# A minibinder against a Weissella DUF1934 protein

A tyrosine on one strand of the target, a DUF1934 domain-containing protein from Weissella, marked a nonpolar patch lined with leucine, isoleucine and methionine and flanked by acidic residues.

Target sequence: MLQKITIMLTNTIQQADTTEVFTFDEPGTLSVINDHTYLRFTETAPVKTPVTVKINPDHTLMITRNGQSKLQLTLNPTIPTVTHYHTPLGVINMTVQTDQTIIHLDQGIIWARYTLYQGDDLVGQYTFDLNFK

Starting minibinder: RTAREIDDDDEEKLKEIAEKHGLSYDEVITLQLELMEEGQVAFLYPEVNEDVEGVTEEVLREIRIATIQMYLKVFQ

Backbone model:
């Protein structure tokens, strides 16, 4: 069953000595299929980017940004995962270390903090703070 | 925070690398373009340009990581 929702998302990007914050207030949809929850919306800046957030029954998160480039993150706090970031420069493979997730779907809360590495090199730390109603 | 021009922040990353390693900004931009054109941002250790004094594996690594960081902000 598809449900219309409002998405409030704050992305915090910490890379080296810089911190940047991007906030979105967008319409979206929520659906539940076989105990998997899907949120879909479009980030409007800096580039219009369709986003799907999938919450599995085991509470791992998948965040897919499928715009001009494709980034699919699997966020699992128990084990590092790998992302294959498809860009005009080619495919950049990175390790995703999920530091913490907080998921309360009944309260409209999906929060995650994760760290990206290319090999042994730290790329940055990221916070995904999504609320929906 | 609303969206804003990202060119200033990206330029600052490259200027910091230049200042740290005693290179000009133009030299760092040239190295970044070489890494991008050779596809070396996608690979961990590109071949080092040994014709330029001060260009080390660490400089190339820092430029590669900065380039990935810039893409993660723009081409998500």
């Amino acid at each position: 069953m598809l449900q219309k929702i409002t998405i409030m998302l704050t992305n915090t990007i910490q890379q080296a000595d810089t911190t940047e914050v991007f906030t979105f207030d967008e319409p979206g949809t929520l659906s539940v299929i076989n105990d998997h929850t899907y949120l879909r919306f479009t980030e409007t800046a800096p580039v219009k980017t369709p986003v799907t957030v999938k919450i599995n029954p085991d509470h791992t998160l998948m965040i897919t940004r499928n715009g001009q480039s494709k980034l699919q993150l699997t966020l699992n706090p128990t084990i590092p995962t790998v992302t294959h970031y498809h860009t005009p420069l080619g495919v950049i493979n990175m390790t995703v270390q999920t530091d913490q997730t907080i998921i309360h779907l009944d309260q409209g809360i999906i929060w995650a903090r994760y760290t990206l590495y290319q090999g042994d090199d730290l790329v940055g730390q990221y916070t995904f703070d999504l609320n929906f109603k | 925070r609303t969206a804003r021009e990202i060119d200033d922040d990206d330029e600052e990353k490259l200027k910091e690398i230049a200042e740290k390693h005693g290179l000009s900004y133009d030299e760092v931009i040239t190295l970044q373009l070489e890494l991008m054109e050779e596809g070396q941002v996608a690979f961990l250790y590109p071949e080092v340009n040994e014709d330029v004094e001060g260009v080390t594996e660490e400089v190339l690594r820092e430029i590669r990581i900065a380039t990935i960081q810039m893409y993660l902000k723009v081409f998500q």

Every structure and binding outcome below was computed, and none was measured.

In the starting model, the binder's second helix laid Ile68, Tyr71 and Leu72 across the patch around target Tyr85. Binder Arg61 and Arg64 formed salt bridges with target Asp121, as did binder Arg1 and Lys73 with target Glu20. All replacements were in the binder, and each mutant was compared with its parent, the best design at that point.

## The second helix and its surroundings

Introduced into the starting design, Gln69→Arg produced a loss in predicted binding. The glutamine had packed against target Gln15 and Val123 and was hydrogen-bonded to both. The longer, charged arginine may have fitted poorly in this background, but the mutant could not be placed reliably, so its contacts were unknown.

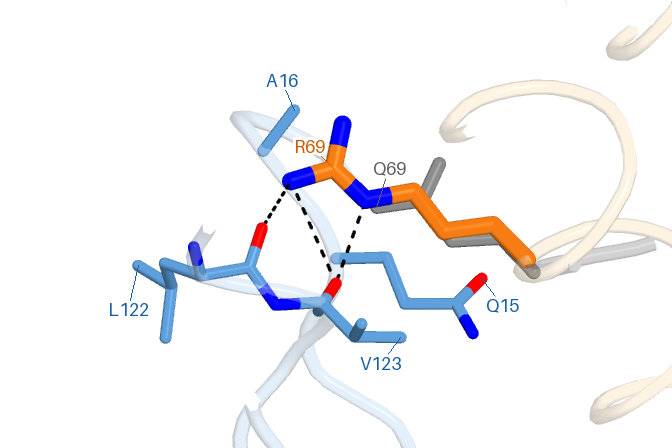
Gln69→Arg, with the old side chain gray, the new one orange, and target Gln15, Ala16, Leu122 and Val123 blue. Dashes in these pictures mark polar contacts in a single prediction; the text follows the consensus of the predictions, so the two can differ.

The mutant Lys13→Thr/Gln76→Tyr lost predicted affinity. Lys13, in the first helix, had made a hydrogen bond to target Gln15 that threonine was probably too short to keep. The terminal Gln76 had only grazed target Ile13, Glu43 and Arg65. No dependable pose emerged, and neither replacement could be singled out.

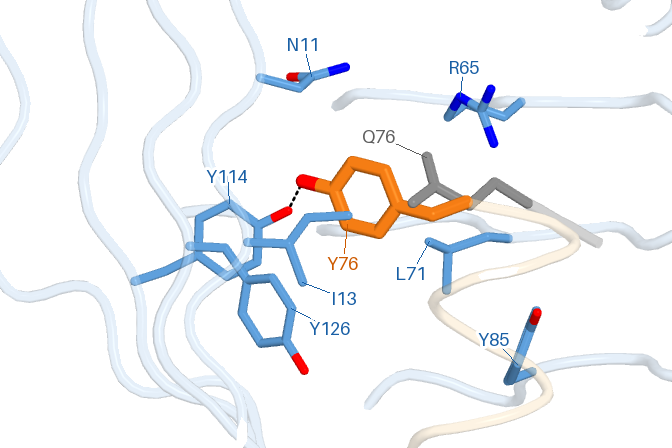
Gln76→Tyr among target residues including Asn11, Ile13, Arg65 and Tyr85.

Ile68→Val/Phe75→His made the modelled binder bind worse. Ile68 had rested on target Ile92, Gln118 and Val123, and Phe75, at the end of the helix, on target Gln68 and Ser69. Both replacements reduced nonpolar surface, a plausible cost, although the mutant's position was uncertain.

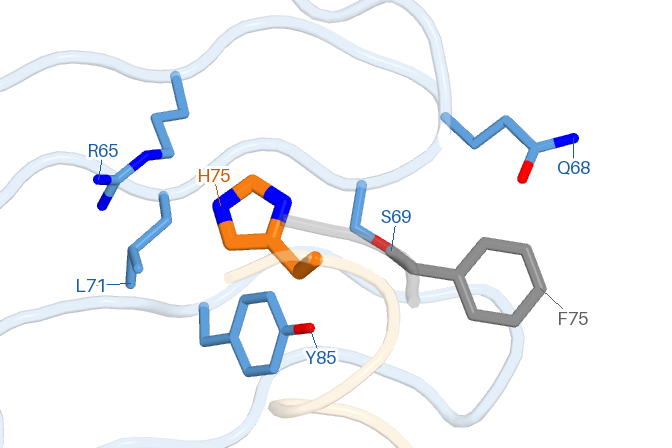
Phe75→His near target Arg65, Gln68, Ser69, Leu71 and Tyr85.

Following Lys73→Phe/Phe75→Tyr, computed binding was reduced. Lys73 had lain against target Ile13 and paired with target Glu20, a salt bridge that phenylalanine cannot form. Tyrosine added a hydroxyl to the ring that had met target Gln68 and Ser69. Without a trustworthy complex, the lost charge pair remained only a possible cause.

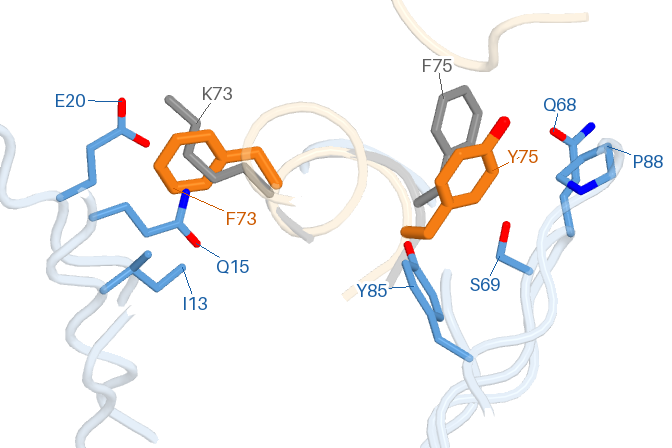
Lys73→Phe/Phe75→Tyr with target residues including Ile13, Glu20, Gln68 and Ser69.

## The amino terminus and the strands

Swapping in Arg1→Leu/Ala42→Lys/Arg64→Gly left a weaker predicted binder. The arginines had paired with target Glu20 and Asp121, while Ala42, on the second strand, had merely brushed the target around its Leu89. Removing those charges and putting flexible glycine in a helix could both have hurt, but the mutant had no settled pose to inspect.

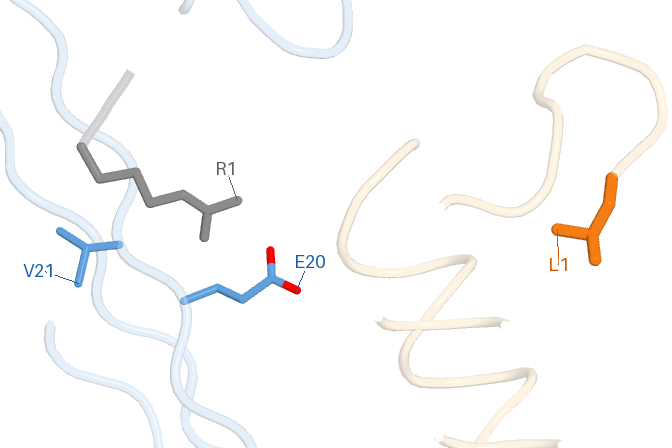
Arg1→Leu beside target Glu20 and Val21, with the mutant laid onto the parent's pose.

Introduced into the parent, Ile6→Phe produced no net change in predicted binding and was not kept. Neither side chain at this first-helix position made steady contact with the target, so the ring apparently had nothing to add.

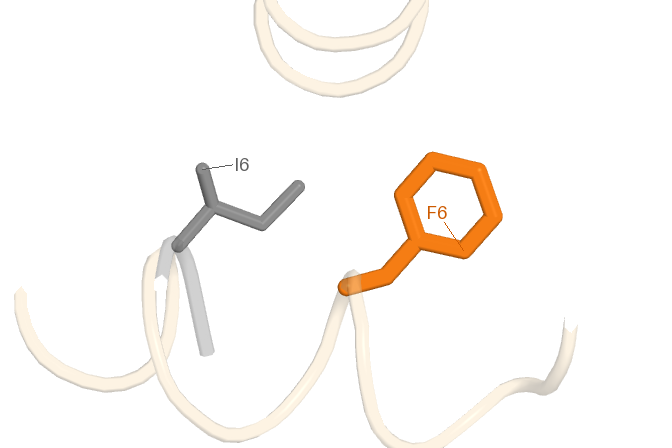
Ile6→Phe, with the parent laid onto the mutant's pose and no target residue near enough to draw.

The mutant Val41→Met/Arg61→His/Gln69→Tyr showed a large loss of predicted affinity. Val41, on the second strand, had touched target Leu89, Arg61 had paired with target Asp121, and Gln69 had hydrogen-bonded to the backbone of target Val123. Mostly neutral histidine would be a poor salt-bridge partner, but the three replacements could not be separated and the docking was unreliable.

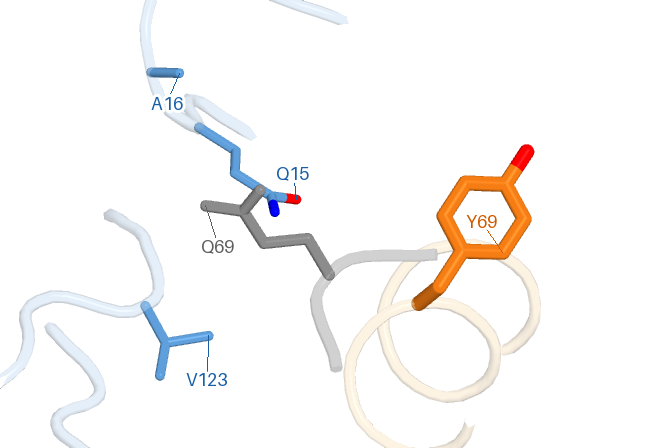
Gln69→Tyr beside target Gln15, Ala16 and Val123.

Leu44→His/Ile68→Asn made the binder bind far worse in the prediction. Leu44, on the second strand, had covered target Gln118 and Gly119, and Ile68 had sat against target Ile92 and Val123. Burying polar groups there would probably cost them their water with little in return, though no credible pose was available to confirm it.

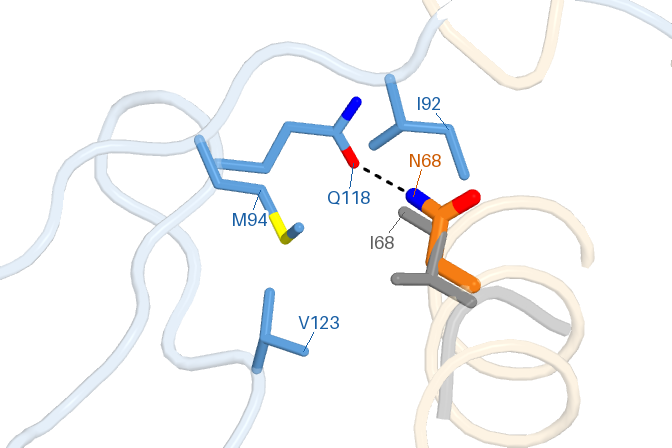
Ile68→Asn facing target Ile92, Met94, Gln118 and Val123.

## The flank around target Gln15 and Glu20

Following Asp7→Phe/Gln69→Arg, predicted binding was enhanced, and this mutant became the parent. Arg69 kept the glutamine's contacts and added a hydrogen bond to the backbone of target Leu122. Binder Ile6 and Tyr71 gained packing against target Pro46 and Tyr85, respectively, while the second strand lost contacts with target Gln118. Since Arg69 alone had done worse, Phe7 appeared to make the difference in this pairing. Position 7, in the first helix, had no steady target contact before or after, so the contacts did not explain how.

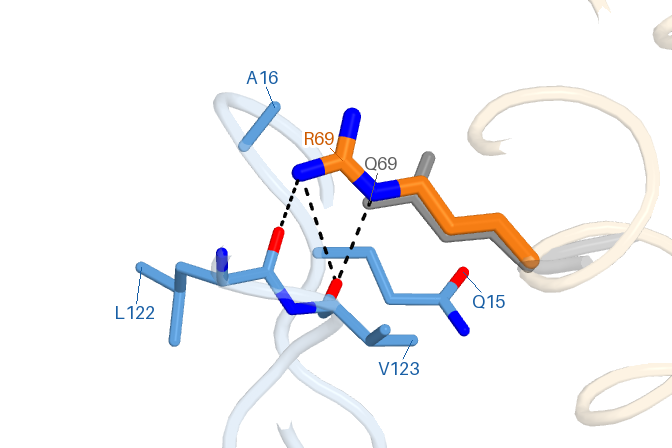
Gln69→Arg alongside target Gln15, Ala16, Leu122 and Val123.

Here Ile6→Phe, repeated in the new parent, kept computed binding steady and was not retained. Isoleucine had touched target Pro46, and the ring also reached target Glu20 and Phe22. The wider contact brought no evident benefit.

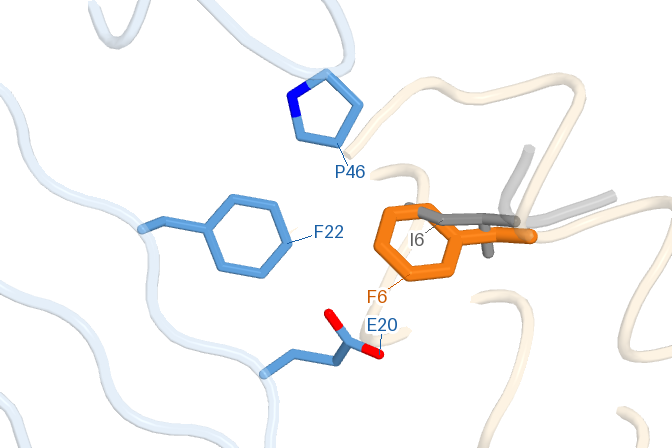
Ile6→Phe with target Glu20, Phe22 and Pro46.

Swapping in Glu37→Arg/Arg69→Gly left a stronger predicted binder, and both replacements were carried forward. Gly69 kept only the backbone hydrogen bond to target Gln15, and loop position 37 had no steady contact in either form. Binder Ile65 regained target Val123, while Arg61 lost its salt bridge. The charge reversal may have suited the site's acidic flanks from a distance, but the contacts gave no clear reason for the gain.

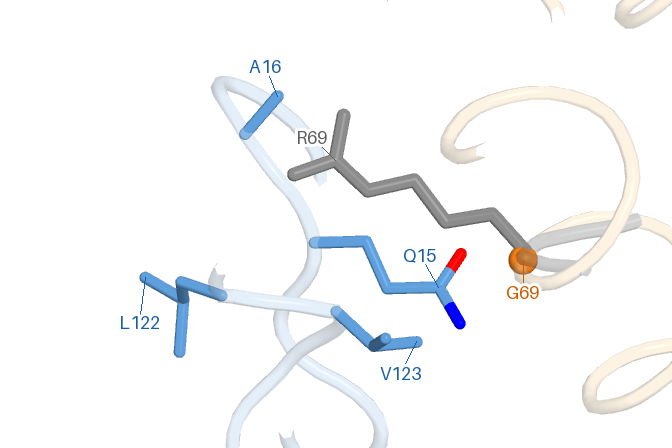
Arg69→Gly next to target Gln15, Ala16, Leu122 and Val123.

## The patch around target Tyr85

Introduced into this parent, Ile68→Val/Tyr71→Phe produced a loss in modelled binding. Val68 still met target Ile92 and Val123 and added target Met94. Phe71 stayed on target Tyr85 and Leu89 and added target Thr87, and the Arg61 salt bridge returned. These contacts did not account for the loss, although the slightly smaller side chains may have fitted less snugly.

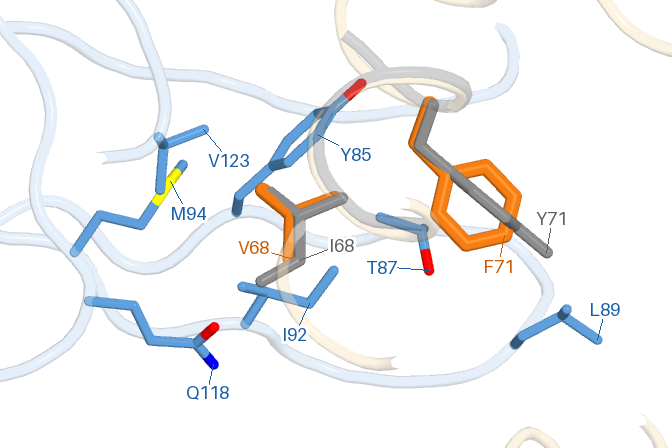
Ile68→Val/Tyr71→Phe with target residues including Tyr85, Leu89, Ile92 and Val123.

The mutant Ala3→Leu/Tyr71→Gln showed a large drop in predicted affinity. Gln71 preserved the backbone hydrogen bond to target Tyr85 but lost the ring's packing against that residue and target Leu89. Leu3, in the first helix, gained contact with target Pro46 and Val47. Lost nonpolar cover at position 71 seemed the likelier cause, though it was not isolated.

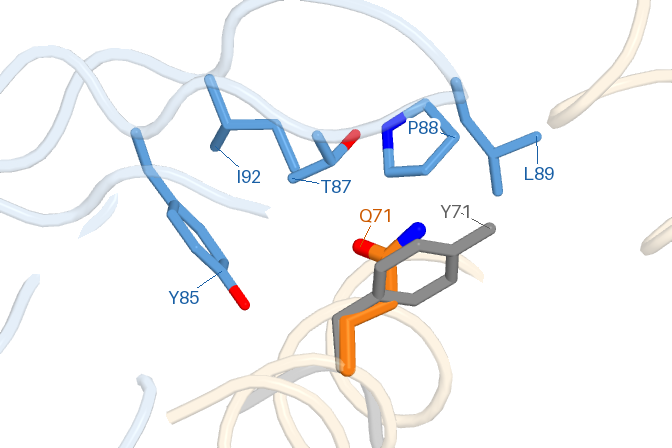
Tyr71→Gln among target Tyr85, Thr87, Pro88, Leu89 and Ile92.

Ala3→Leu/Phe43→Trp/Val74→Gln made computed binding far worse. All three original residues had sat at the fringe, Ala3 and Val74 near target Pro46 and Phe43 near target Gln118. Larger side chains might have crowded the interface or disturbed the binder's fold, but the complex was too uncertain to tell.

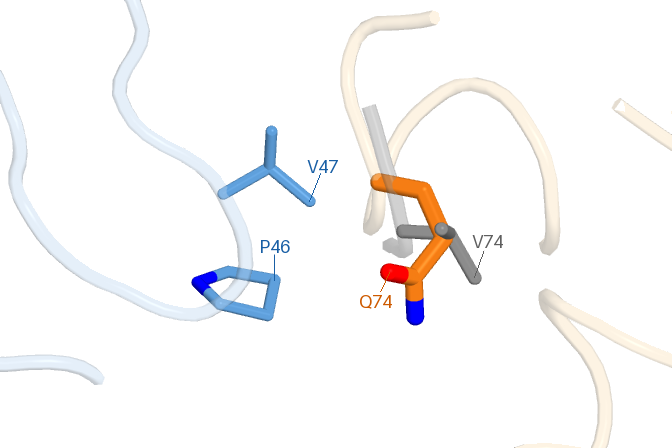
Val74→Gln beside target Pro46 and Val47.

Following Arg1→His/Leu72→Phe, predicted binding was sharply reduced. Arg1 had paired with target Glu20, and Leu72 had nestled among target Tyr85, Met94 and Leu116. A weakened charge pair and a ring too bulky for the leucine's place were both plausible, but no reliable pose distinguished them.

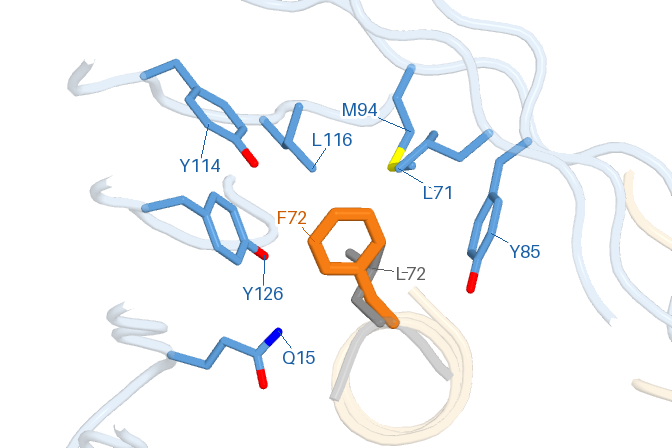
Leu72→Phe among target residues including Tyr85, Met94, Leu116 and Tyr126.

## Strands and helix around target Leu89

Here Met36→Asp/Pro46→Leu/Gly69→Arg raised predicted binding greatly, and the mutant became the parent. On the first strand, Asp36 gave up methionine's contact with target Leu89, while on the second, Leu46 reached that residue where proline had made no steady contact. Arg69 again packed against target Gln15 and Val123 and hydrogen-bonded to the backbones of target Leu122 and Val123. Binder Gln40 engaged target Val47 and Lys48, and binder Asp9 no longer sat near the like charge of target Glu20, although Arg64 lost its salt bridge. Leucine suits a strand better than proline and may have helped it settle, but the credit belonged to the set.

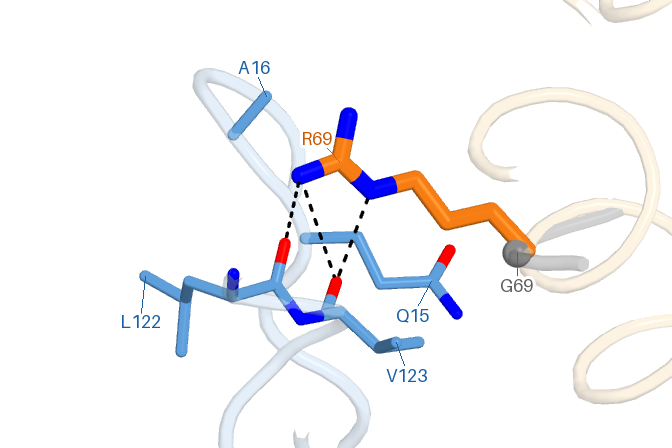
Gly69→Arg with target Gln15, Ala16, Leu122 and Val123.

Swapping in Leu46→Glu/Ile68→Leu left a much weaker binder in the model. Glu46 lost contact with target Leu89, as might be expected of a carboxylate facing a hydrocarbon, and binder Gln40 let go of target Val47 and Lys48. Leu68 kept isoleucine's partners and added target Tyr85. The lost contacts pointed to the strand, without excluding a cost from the altered branching at position 68.

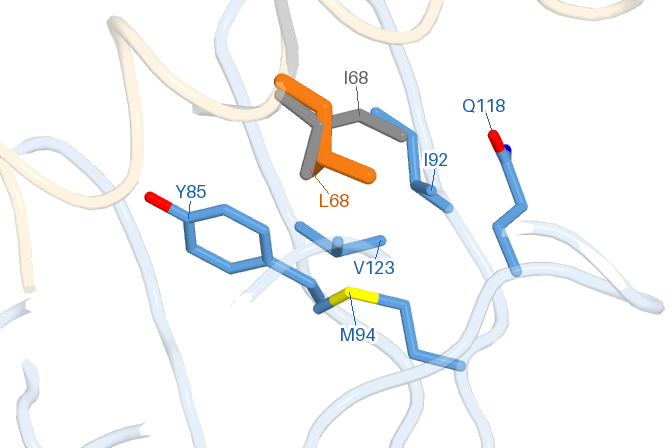
Ile68→Leu facing target Tyr85, Ile92, Met94, Gln118 and Val123.

Introduced into the parent, Tyr71→Leu produced a gain in predicted binding and was kept. Leucine retained the backbone hydrogen bond to target Tyr85 and the packing against target Tyr85, Thr87 and Leu89. Binder Leu44 reached target Leu89, Arg64 recovered its salt bridge, and target Met94 now met binder Leu72 instead of Ile68. A smaller but still nonpolar side chain apparently let its neighbours seat better.

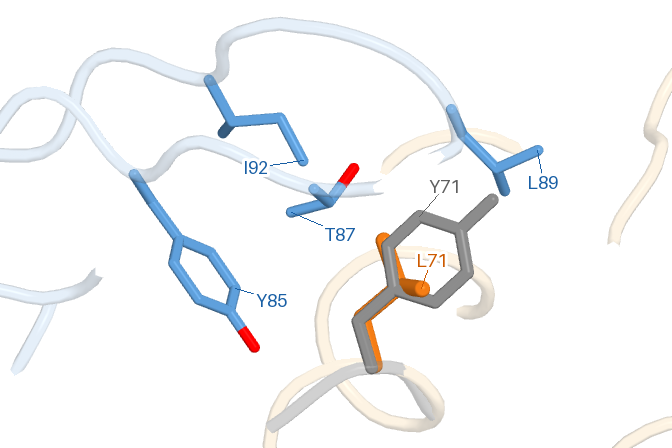
Tyr71→Leu among target Tyr85, Thr87, Leu89 and Ile92.

The mutant Gln40→Met/Leu44→Ile showed a large loss of computed affinity. Gln40 had lain on target Val47 and Lys48, hydrogen-bonding to the latter's backbone, and Leu44 had covered target Pro88 and Leu89. Neither new residue held a steady contact, and binder Val41 and Leu46 lost their holds on target Gln68 and Leu89. Methionine's lack of an amide, isoleucine's different shape, or both may have loosened the whole strand.

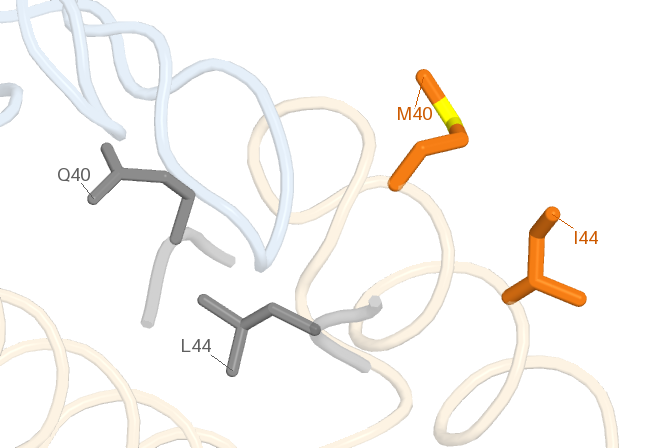
Gln40→Met/Leu44→Ile, with the parent laid onto the mutant's pose and no target residue near enough to draw.

## The whole interface

The best design was the Tyr71→Leu mutant, which carried Asp7→Phe/Met36→Asp/Glu37→Arg/Pro46→Leu/Gln69→Arg/Tyr71→Leu relative to the start. It was predicted to bind far better than the starting design, with a confidently modelled interface.

Final sequence: RTAREIFDDDEEKLKEIAEKHGLSYDEVITLQLELDREGQVAFLYLEVNEDVEGVTEEVLREIRIATIRMLLKVFQ

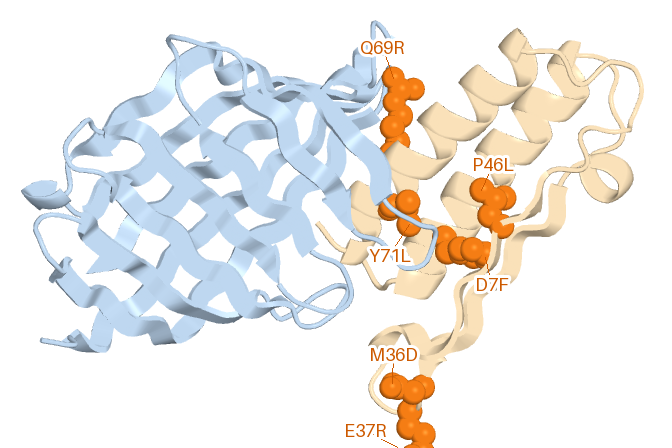
The final complex, with the target pale blue, the binder pale orange, and side chains that differ from the start as orange spheres.

The predictions favored a binder helix presenting aliphatic Ile68, Leu71 and Leu72 to the patch formed by target Tyr85, Leu89, Ile92, Met94 and Val123. Beside it, they favored a strand with leucines at 44 and 46 against target Leu89, and Gln40 offering an amide to the backbone of target Lys48. At the edges, binder Arg1 paired with target Glu20, and binder Arg61 and Arg64 with target Asp121. Binder Arg69 could reach target backbone groups, but its value depended on the accompanying replacements.

The predictions disfavored mutants that put polar side chains at binder positions 44, 46, 68 or 71, reshaped Ile68 or Leu72, or replaced the basic residues facing the target's acids. Those changes all came in combinations, so each warning remained an inference. Added contacts alone did not ensure better predicted binding.